# Fitting an antibody to a Proteus HNH protein

Target, an HNH endonuclease signature motif protein from Proteus: MGIKISPMKKLKVFNKTKGECSYCGAILNKGNFVIDHVHPRARGGDNNIDNLLPSCYSCNLSKGAKSLRQFRRMCAFKETFHTSLFNQPQVDYLFENDLAVNMGVDMNFIFHFENMGVTHETI

Starting antibody Fv: VH: EVQLVQSGPEVKKPGASIKVSCRASGYTFTRPISTWVRQAPGQGLEWMGWIDFDSGVTNSAQKFQGRVTMTTDTSTSTAYMEVRSLRSDDTAVYYCARGGPEQFGYRSLQYWGQGTLVTVSS VL: DIVMTQSPLSLPVTLGQPASISCRSSRGLVNIHGITLLNWFQQRPGQSPRRLIHNASNRDSGVPDRFSGSGSRTDFTLKISRVEAEDVGVYYCMQSFGSPNTFGQGTKVEIK

Predicted complex (target, then binder):
Amino acid sequence: MGIKISPMKKLKVFNKTKGECSYCGAILNKGNFVIDHVHPRARGGDNNIDNLLPSCYSCNLSKGAKSLRQFRRMCAFKETFHTSLFNQPQVDYLFENDLAVNMGVDMNFIFHFENMGVTHETI
Amino acid sequence: EVQLVQSGPEVKKPGASIKVSCRASGYTFTRPISTWVRQAPGQGLEWMGWIDFDSGVTNSAQKFQGRVTMTTDTSTSTAYMEVRSLRSDDTAVYYCARGGPEQFGYRSLQYWGQGTLVTVSS
Amino acid sequence: DIVMTQSPLSLPVTLGQPASISCRSSRGLVNIHGITLLNWFQQRPGQSPRRLIHNASNRDSGVPDRFSGSGSRTDFTLKISRVEAEDVGVYYCMQSFGSPNTFGQGTKVEIK
Repeated sequence: MGIKISPMKKLKVFNKTKGECSYCGAILNKGNFVIDHVHPRARGGDNNIDNLLPSCYSCNLSKGAKSLRQFRRMCAFKETFHTSLFNQPQVDYLFENDLAVNMGVDMNFIFHFENMGVTHETI
Repeated sequence: EVQLVQSGPEVKKPGASIKVSCRASGYTFTRPISTWVRQAPGQGLEWMGWIDFDSGVTNSAQKFQGRVTMTTDTSTSTAYMEVRSLRSDDTAVYYCARGGPEQFGYRSLQYWGQGTLVTVSS
Repeated sequence: DIVMTQSPLSLPVTLGQPASISCRSSRGLVNIHGITLLNWFQQRPGQSPRRLIHNASNRDSGVPDRFSGSGSRTDFTLKISRVEAEDVGVYYCMQSFGSPNTFGQGTKVEIK
């Protein structure tokens, strides 16, 4: 997609998390970081600053076209079990049927940007 | 090998400002980020903030925002931290620190300066 | 802010005996890549802090093997298997997971 985000807007996005990846907290390169659409472009997400977070390449790739909720579920599951053997529908099923909590998944998992008090709806 | 050398102790009056320097040598690891931590007499360690030499970005604790300025001189590998409008409860040893080479170690404070005692008294 | 709570705050020990210091965080310290961002520091009287342990359990180079770190998610322990006179000082845990970084209150280790 040929989405154009101005240099000034790109800098504003970088500064939302003080130059740290919104998901893992890795230090970002000011000139070479990924702008993640929280609501993915593939699902109708736009370029409003409220929908944009700075990300490292690895986290952006892992999130892909997932919703934030789907990505959170996957990350929480992986943090507990250290496995990628389950696909998104399988993980969603476990969460939706209260099975993930019974397996010991941390239902309070939060991303780095949430720990910083950054929201994707108010900036 | 890695050394962080800070400026010497100072005595200040309330309302003055203080600028502490921290020169690094032997630090060739990843991203140079200098962190500032203070310790009031007989008290614990208090994180103040950090400055990234590469991006120029700073992050500071809410209680210090508006009173603390962090800057760098990249040519001398020196970080500076200034506290304005000093009060008696700003009396502390001020430390600079830098991270180690481990993954996500840039804020884990492996290397510390010797500390700078700043005494604020009337 | 992530609250770090240490116990005990004062720990008198006998030379040659084990010592154990607990640290609890107000939230999990494991990042999305599975790395636990919990650090332990020693501050001897009159000295700067010295990092002992990074990533909850990894001993820094030059730190004696009598020091070990363990724990998971929110509950962490620093152990000294046999306390020596040089171990007197204040020990701090610190999380480097969130911003700001935060320290525990410190645990003062003294020889009784």

The site centres on a target loop running from Lys18 to Lys30, with surrounding residues including Glu79, Ile110 and Asn115. Binder residues are prefixed H: (heavy) or L: (light) and numbered sequentially along each chain; unprefixed residues are the target's. Every structure and outcome here is computed, not measured. Each mutant is built on and compared with the incumbent, the best design so far.

## Around the target's Cys24–Ile27 stretch

Problem: Does predicted binding get worse or better with H:Asp52Glu, H:Phe104Gln, L:Val30Leu and L:Phe97Asp?

Solution: Much worse. In the incumbent, H:Phe104 lies against Cys24, Gly25 and Ala26, L:Val30 meets Glu79, and the other two only graze the target. The mutant has no reliable placement. Replacing aromatic rings with polar groups may cost packing, but no mutation is tested alone.

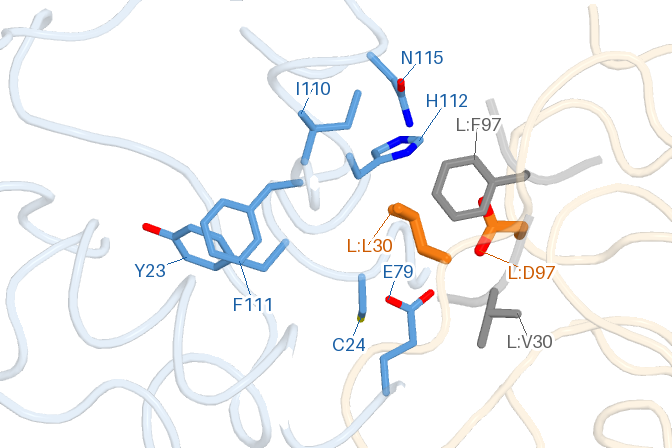
L:Val30Leu and L:Phe97Asp near Glu79, His112 and Asn115, with old side chains gray, new ones orange and target residues blue. Here and below, any dashes link polar atoms that lie close in one sampled model; the text follows the consensus of the predictions, so the two can differ.

Problem: Is modelled binding better after H:Ile33Val and H:Phe104Leu, or not?

Solution: Not better; about the same, so the incumbent stays. H:Val33 nearly loses Ile27, while H:Leu104 keeps Gly25 and Ala26 but releases Cys24. New packing elsewhere, including H:Trp50 against Glu20, may compensate.

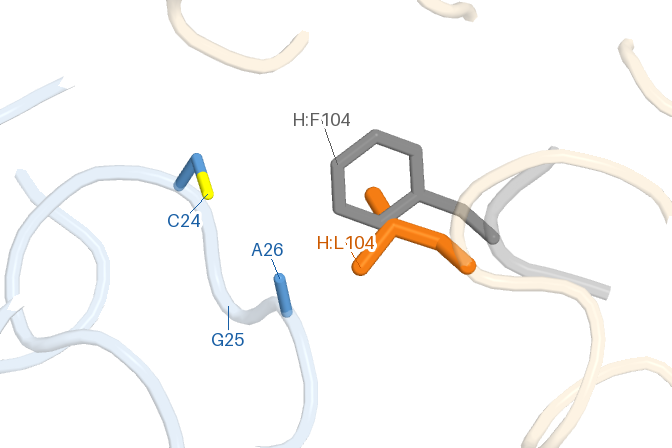
H:Phe104Leu beside Cys24, Gly25 and Ala26.

Problem: Do H:Ser55Gln, H:Phe104Leu, H:Tyr106Phe and L:Ile32Leu compromise predicted binding?

Solution: Yes, severely, and no dependable pose emerges. H:Leu104 was just tolerated, so suspicion leans toward the others. In the incumbent, H:Ser55 touches Phe14, H:Tyr106 hydrogen-bonds to the Gly25 and Ile27 backbone, and L:Ile32 nestles in a hydrophobic patch around Tyr23 and Cys75.

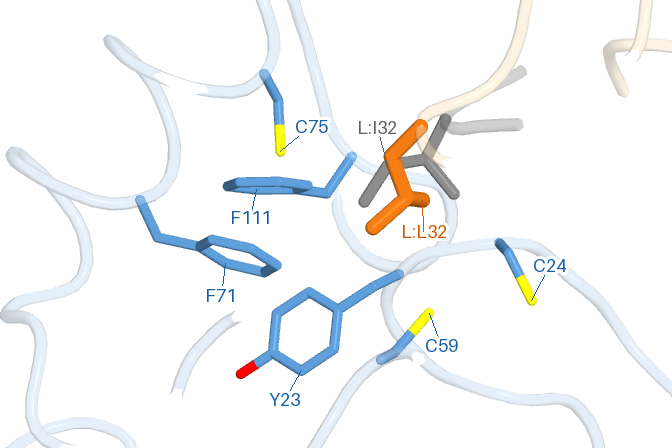
L:Ile32Leu among Tyr23, Cys24, Cys59, Phe71 and Cys75.

Problem: What verdict would you expect for H:Phe104Lys with H:Tyr106Leu?

Solution: Strongly unfavourable; predicted binding falls and the pose is uncertain. Both rings covering Cys24 through Ile27 are gone. Lysine brings charge to an uncharged stretch and leucine cannot hydrogen-bond through its side chain, so either could be responsible.

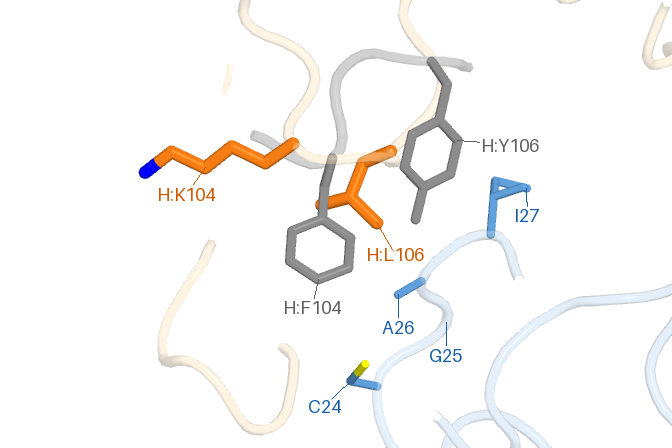
H:Tyr106Leu and H:Phe104Lys laid onto the earlier pose, beside Cys24 through Ile27.

Problem: Is binding modelled as worse or better with H:Tyr106Phe, H:Arg107Tyr, L:Arg27Asn and L:Ile32Trp?

Solution: Far worse, with no trustworthy pose. The mutations remove the H:Tyr106 hydroxyl, the charge pairing H:Arg107 with Glu20, and the arginine resting on Ile110. Tryptophan may also overfill the patch at L:32.

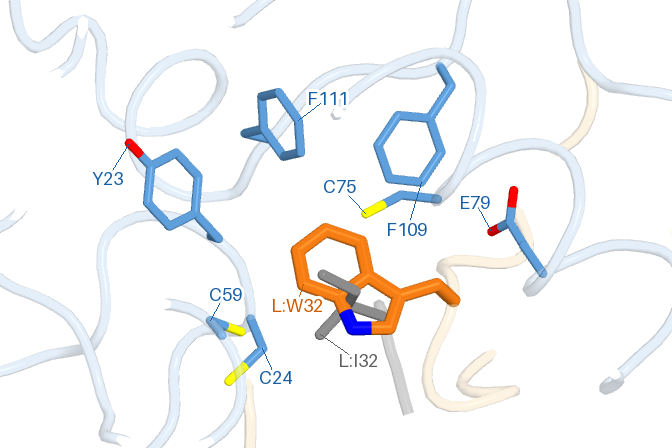
L:Ile32Trp near Tyr23, Cys24, Cys75 and Phe111.

## Glu20, Cys24 and the Lys18 flank

Problem: Is predicted binding better after L:Ser99Tyr, or not?

Solution: Better, yes, and this becomes the incumbent. Serine merely brushes Asn115, whereas tyrosine hydrogen-bonds to Glu20 and packs against it, His112 and Met116. Its length apparently carries a hydroxyl to the carboxylate. H:Tyr106 also trades its Ile27 backbone bond for one to Glu20, and H:Arg107 gains a bond to the Gly25 backbone.

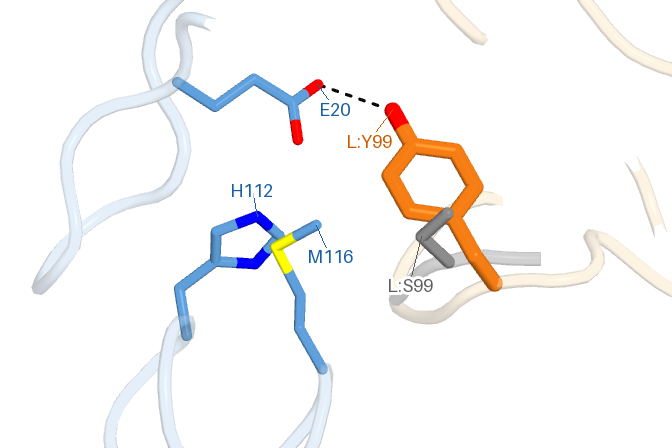
L:Ser99Tyr with Glu20, His112 and Met116.

Problem: Do H:Phe104Tyr, L:Val30Ile, L:Ile32Val and L:His33Lys compromise modelled binding?

Solution: They don't; they strengthen it, and all four carry forward. H:Tyr104 keeps phenylalanine's packing and adds a hydrogen bond to the Cys24 backbone, which L:Asn31 now also engages. L:Lys33 stays against Cys24 and bonds to Ser58. L:Val32 exchanges Cys59 and Phe71 for Phe109 and Phe111, while L:Ile30 retains Glu79. The added polar contacts plausibly help, but credit belongs to the group.

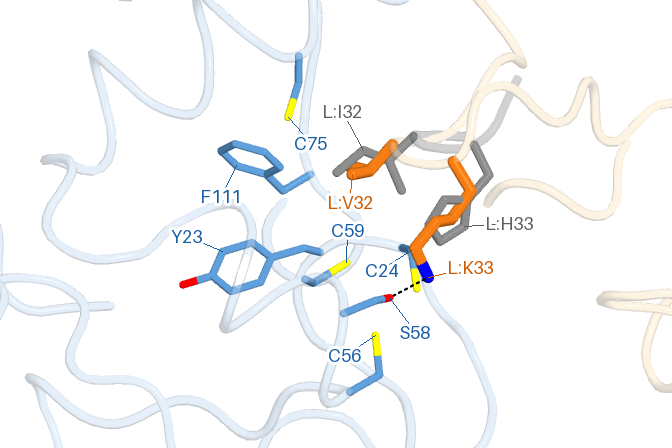
L:Ile32Val and L:His33Lys near Tyr23, Cys24, Ser58 and Phe111.

Problem: What is the computed verdict on H:Val57Ile with L:Leu37Phe?

Solution: Favourable; predicted binding rises, and both join the incumbent. H:Ile57 keeps valine's contact with Lys18 and extends to Phe14. L:Phe37 skims Cys24, where leucine made no lasting contact. Extra nonpolar surface may explain the gain, though the two contributions cannot be separated.

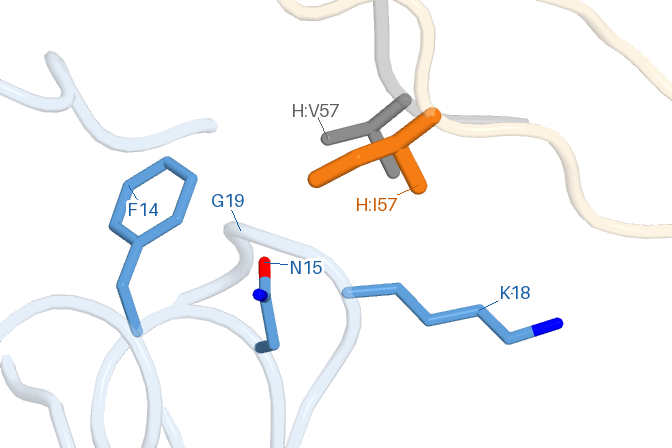
H:Val57Ile beside Phe14 and Lys18.

## Across the heavy and light chain loops

Problem: Does predicted binding get worse or better with H:Tyr106Pro, L:Ile30Phe, L:Asn31Asp and L:Phe97Leu?

Solution: Much worse. Proline keeps Ile27 but loses tyrosine's bonds to Glu20 and Gly25. L:Asp31 touches Cys24 without asparagine's backbone bond, and H:Tyr104 loses its bond there too. L:Leu97 gives up packing against Ile110 and Asn115. L:Phe30 adds His82, apparently too little to compensate.

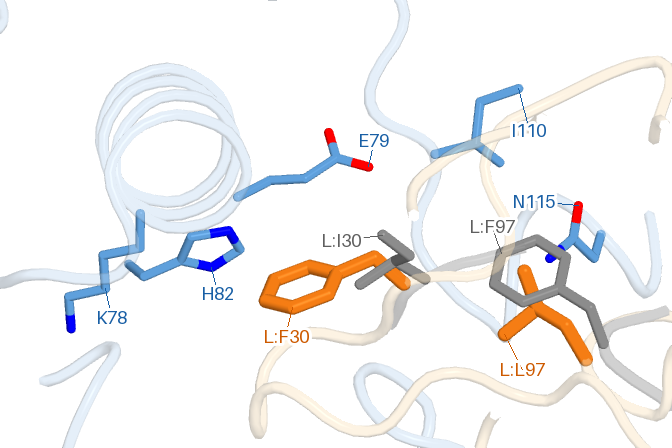
L:Ile30Phe and L:Phe97Leu near Glu79, His82, Ile110 and Asn115.

Problem: Is modelled binding better after H:Arg31Tyr and H:Tyr106Leu, or not?

Solution: No, it is far worse. H:Arg31 lies along Ile27 and bonds to the Leu28 backbone; its replacement holds nothing steadily. H:Leu106 keeps Ile27 but drops the Glu20 and Gly25 bonds, suggesting that hydrophobic contact alone is insufficient here.

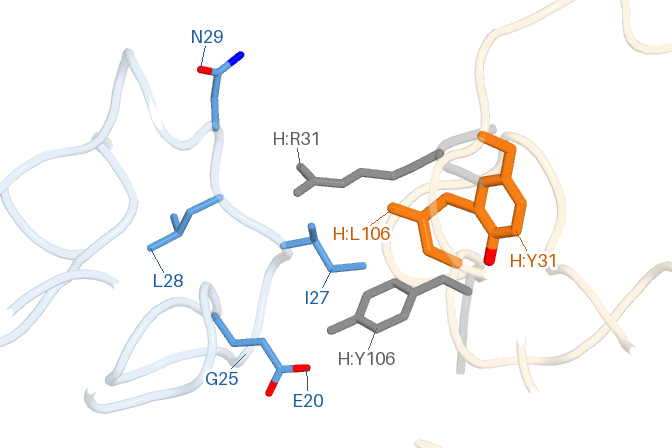
H:Tyr106Leu and H:Arg31Tyr near Glu20, Gly25, Ile27 and Leu28.

Problem: Do H:Arg31Gly, H:Tyr104Leu, L:Asn31Gln and L:Tyr99Phe compromise predicted binding?

Solution: Yes, badly, leaving no credible pose. Each alters a residue that hydrogen-bonds to the target, at Leu28, Cys24 or Glu20. Since leucine at H:104 was tolerated earlier, it need not be the cause.

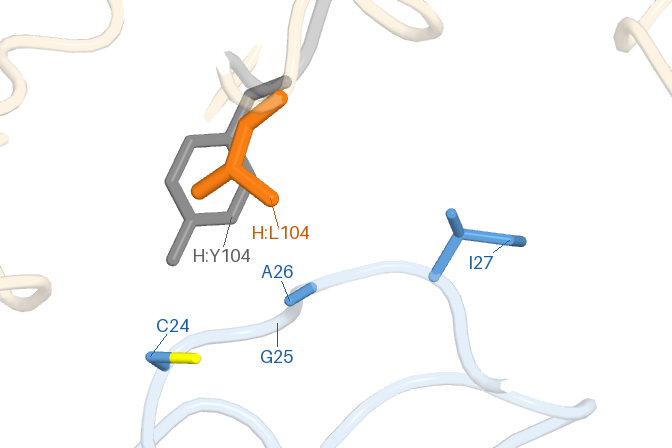
H:Tyr104Leu laid onto the earlier pose, beside Cys24 through Ile27.

Problem: What verdict would you expect for H:Arg31Leu with L:Tyr99Trp?

Solution: Strongly unfavourable; predicted binding drops and the placement is unresolved. Leucine cannot replace arginine's side-chain hydrogen bonding near Leu28, and bulkier tryptophan lacks the hydroxyl suited to Glu20. Either or both may matter.

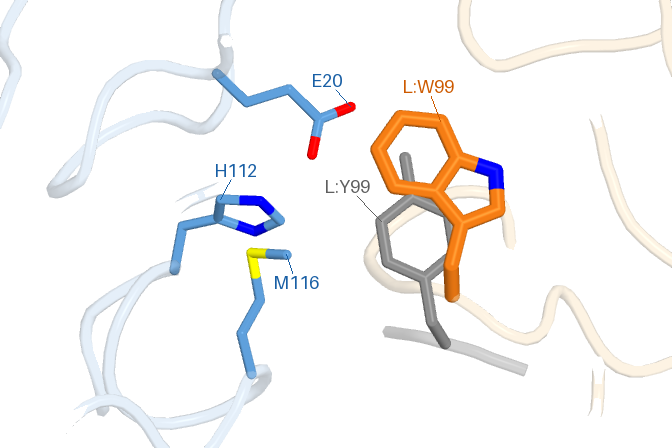
L:Tyr99Trp laid onto the earlier pose, near Glu20, His112 and Met116.

Problem: Is binding modelled as worse or better with L:Gly98Gln?

Solution: Worse. Glycine hardly touches Asn115, while glutamine packs and hydrogen-bonds there. Yet H:Ile57 loses Phe14, H:Asn59 loses Lys18, and L:Arg73 switches its salt bridge from Glu79 to Asp106. The local gain may come at the price of shifting the whole binder.

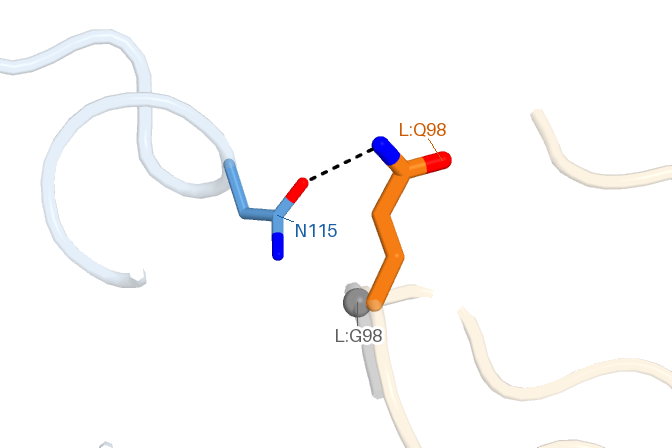
L:Gly98Gln beside Asn115.

Problem: Is predicted binding better after L:Asn31Gln, or not?

Solution: No, it is much worse. Glutamine loses asparagine's bond to the Cys24 backbone and only grazes Glu79. Bonds from H:Tyr104 to Cys24, H:Tyr106 to Glu20 and L:Arg27 to Asn108 also vanish. One extra methylene seemingly misplaces the amide and unsettles the wider network.

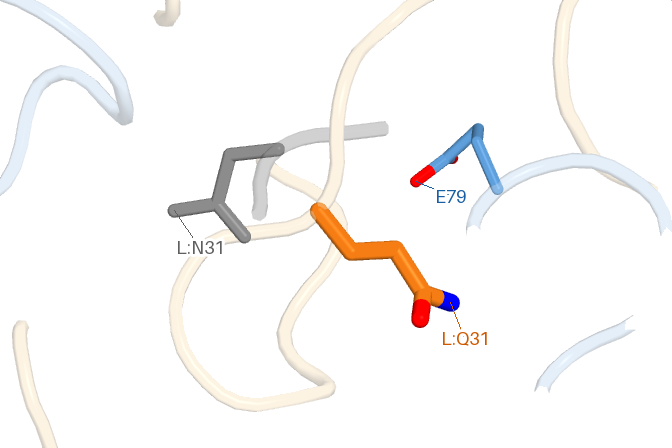
L:Asn31Gln near Glu79, with the old binder laid onto the new pose.

## What the predictions favor

The best design combines H:Val57Ile, H:Phe104Tyr, L:Val30Ile, L:Ile32Val, L:His33Lys, L:Leu37Phe and L:Ser99Tyr. It is predicted to bind far better than the start, with a confidently modelled interface.

Final design: VH: EVQLVQSGPEVKKPGASIKVSCRASGYTFTRPISTWVRQAPGQGLEWMGWIDFDSGITNSAQKFQGRVTMTTDTSTSTAYMEVRSLRSDDTAVYYCARGGPEQYGYRSLQYWGQGTLVTVSS VL: DIVMTQSPLSLPVTLGQPASISCRSSRGLINVKGITFLNWFQQRPGQSPRRLIHNASNRDSGVPDRFSGSGSRTDFTLKISRVEAEDVGVYYCMQSFGYPNTFGQGTKVEIK

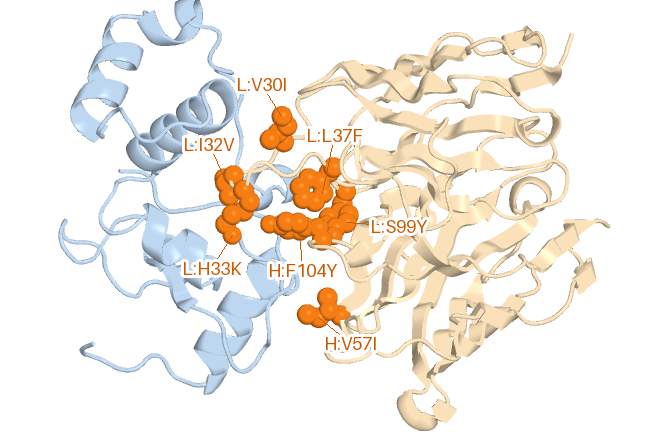
The final complex, target pale blue and binder pale orange, with side chains that differ from the start as orange spheres.

The predictions favor well-placed hydrogen-bonding groups along the target's Glu20–Leu28 loop. The clearest evidence, from single mutations, supports tyrosine at L:99 for Glu20 and asparagine's short amide at L:31 for the Cys24 backbone. Combined mutations suggest keeping H:Tyr106 and H:Arg107 for Glu20 and Gly25, H:Arg31 for Leu28, and H:Tyr104 over Cys24.

Around this core, the models favor compact hydrophobic branches at L:32 and H:57, an aromatic ring at L:97, and lysine at L:33 reaching Ser58. They disfavor glutamine at L:31 or L:98 and, less certainly, stripping polar groups from the core or crowding L:32. A new contact appears worthwhile only when the rest of the interface survives it.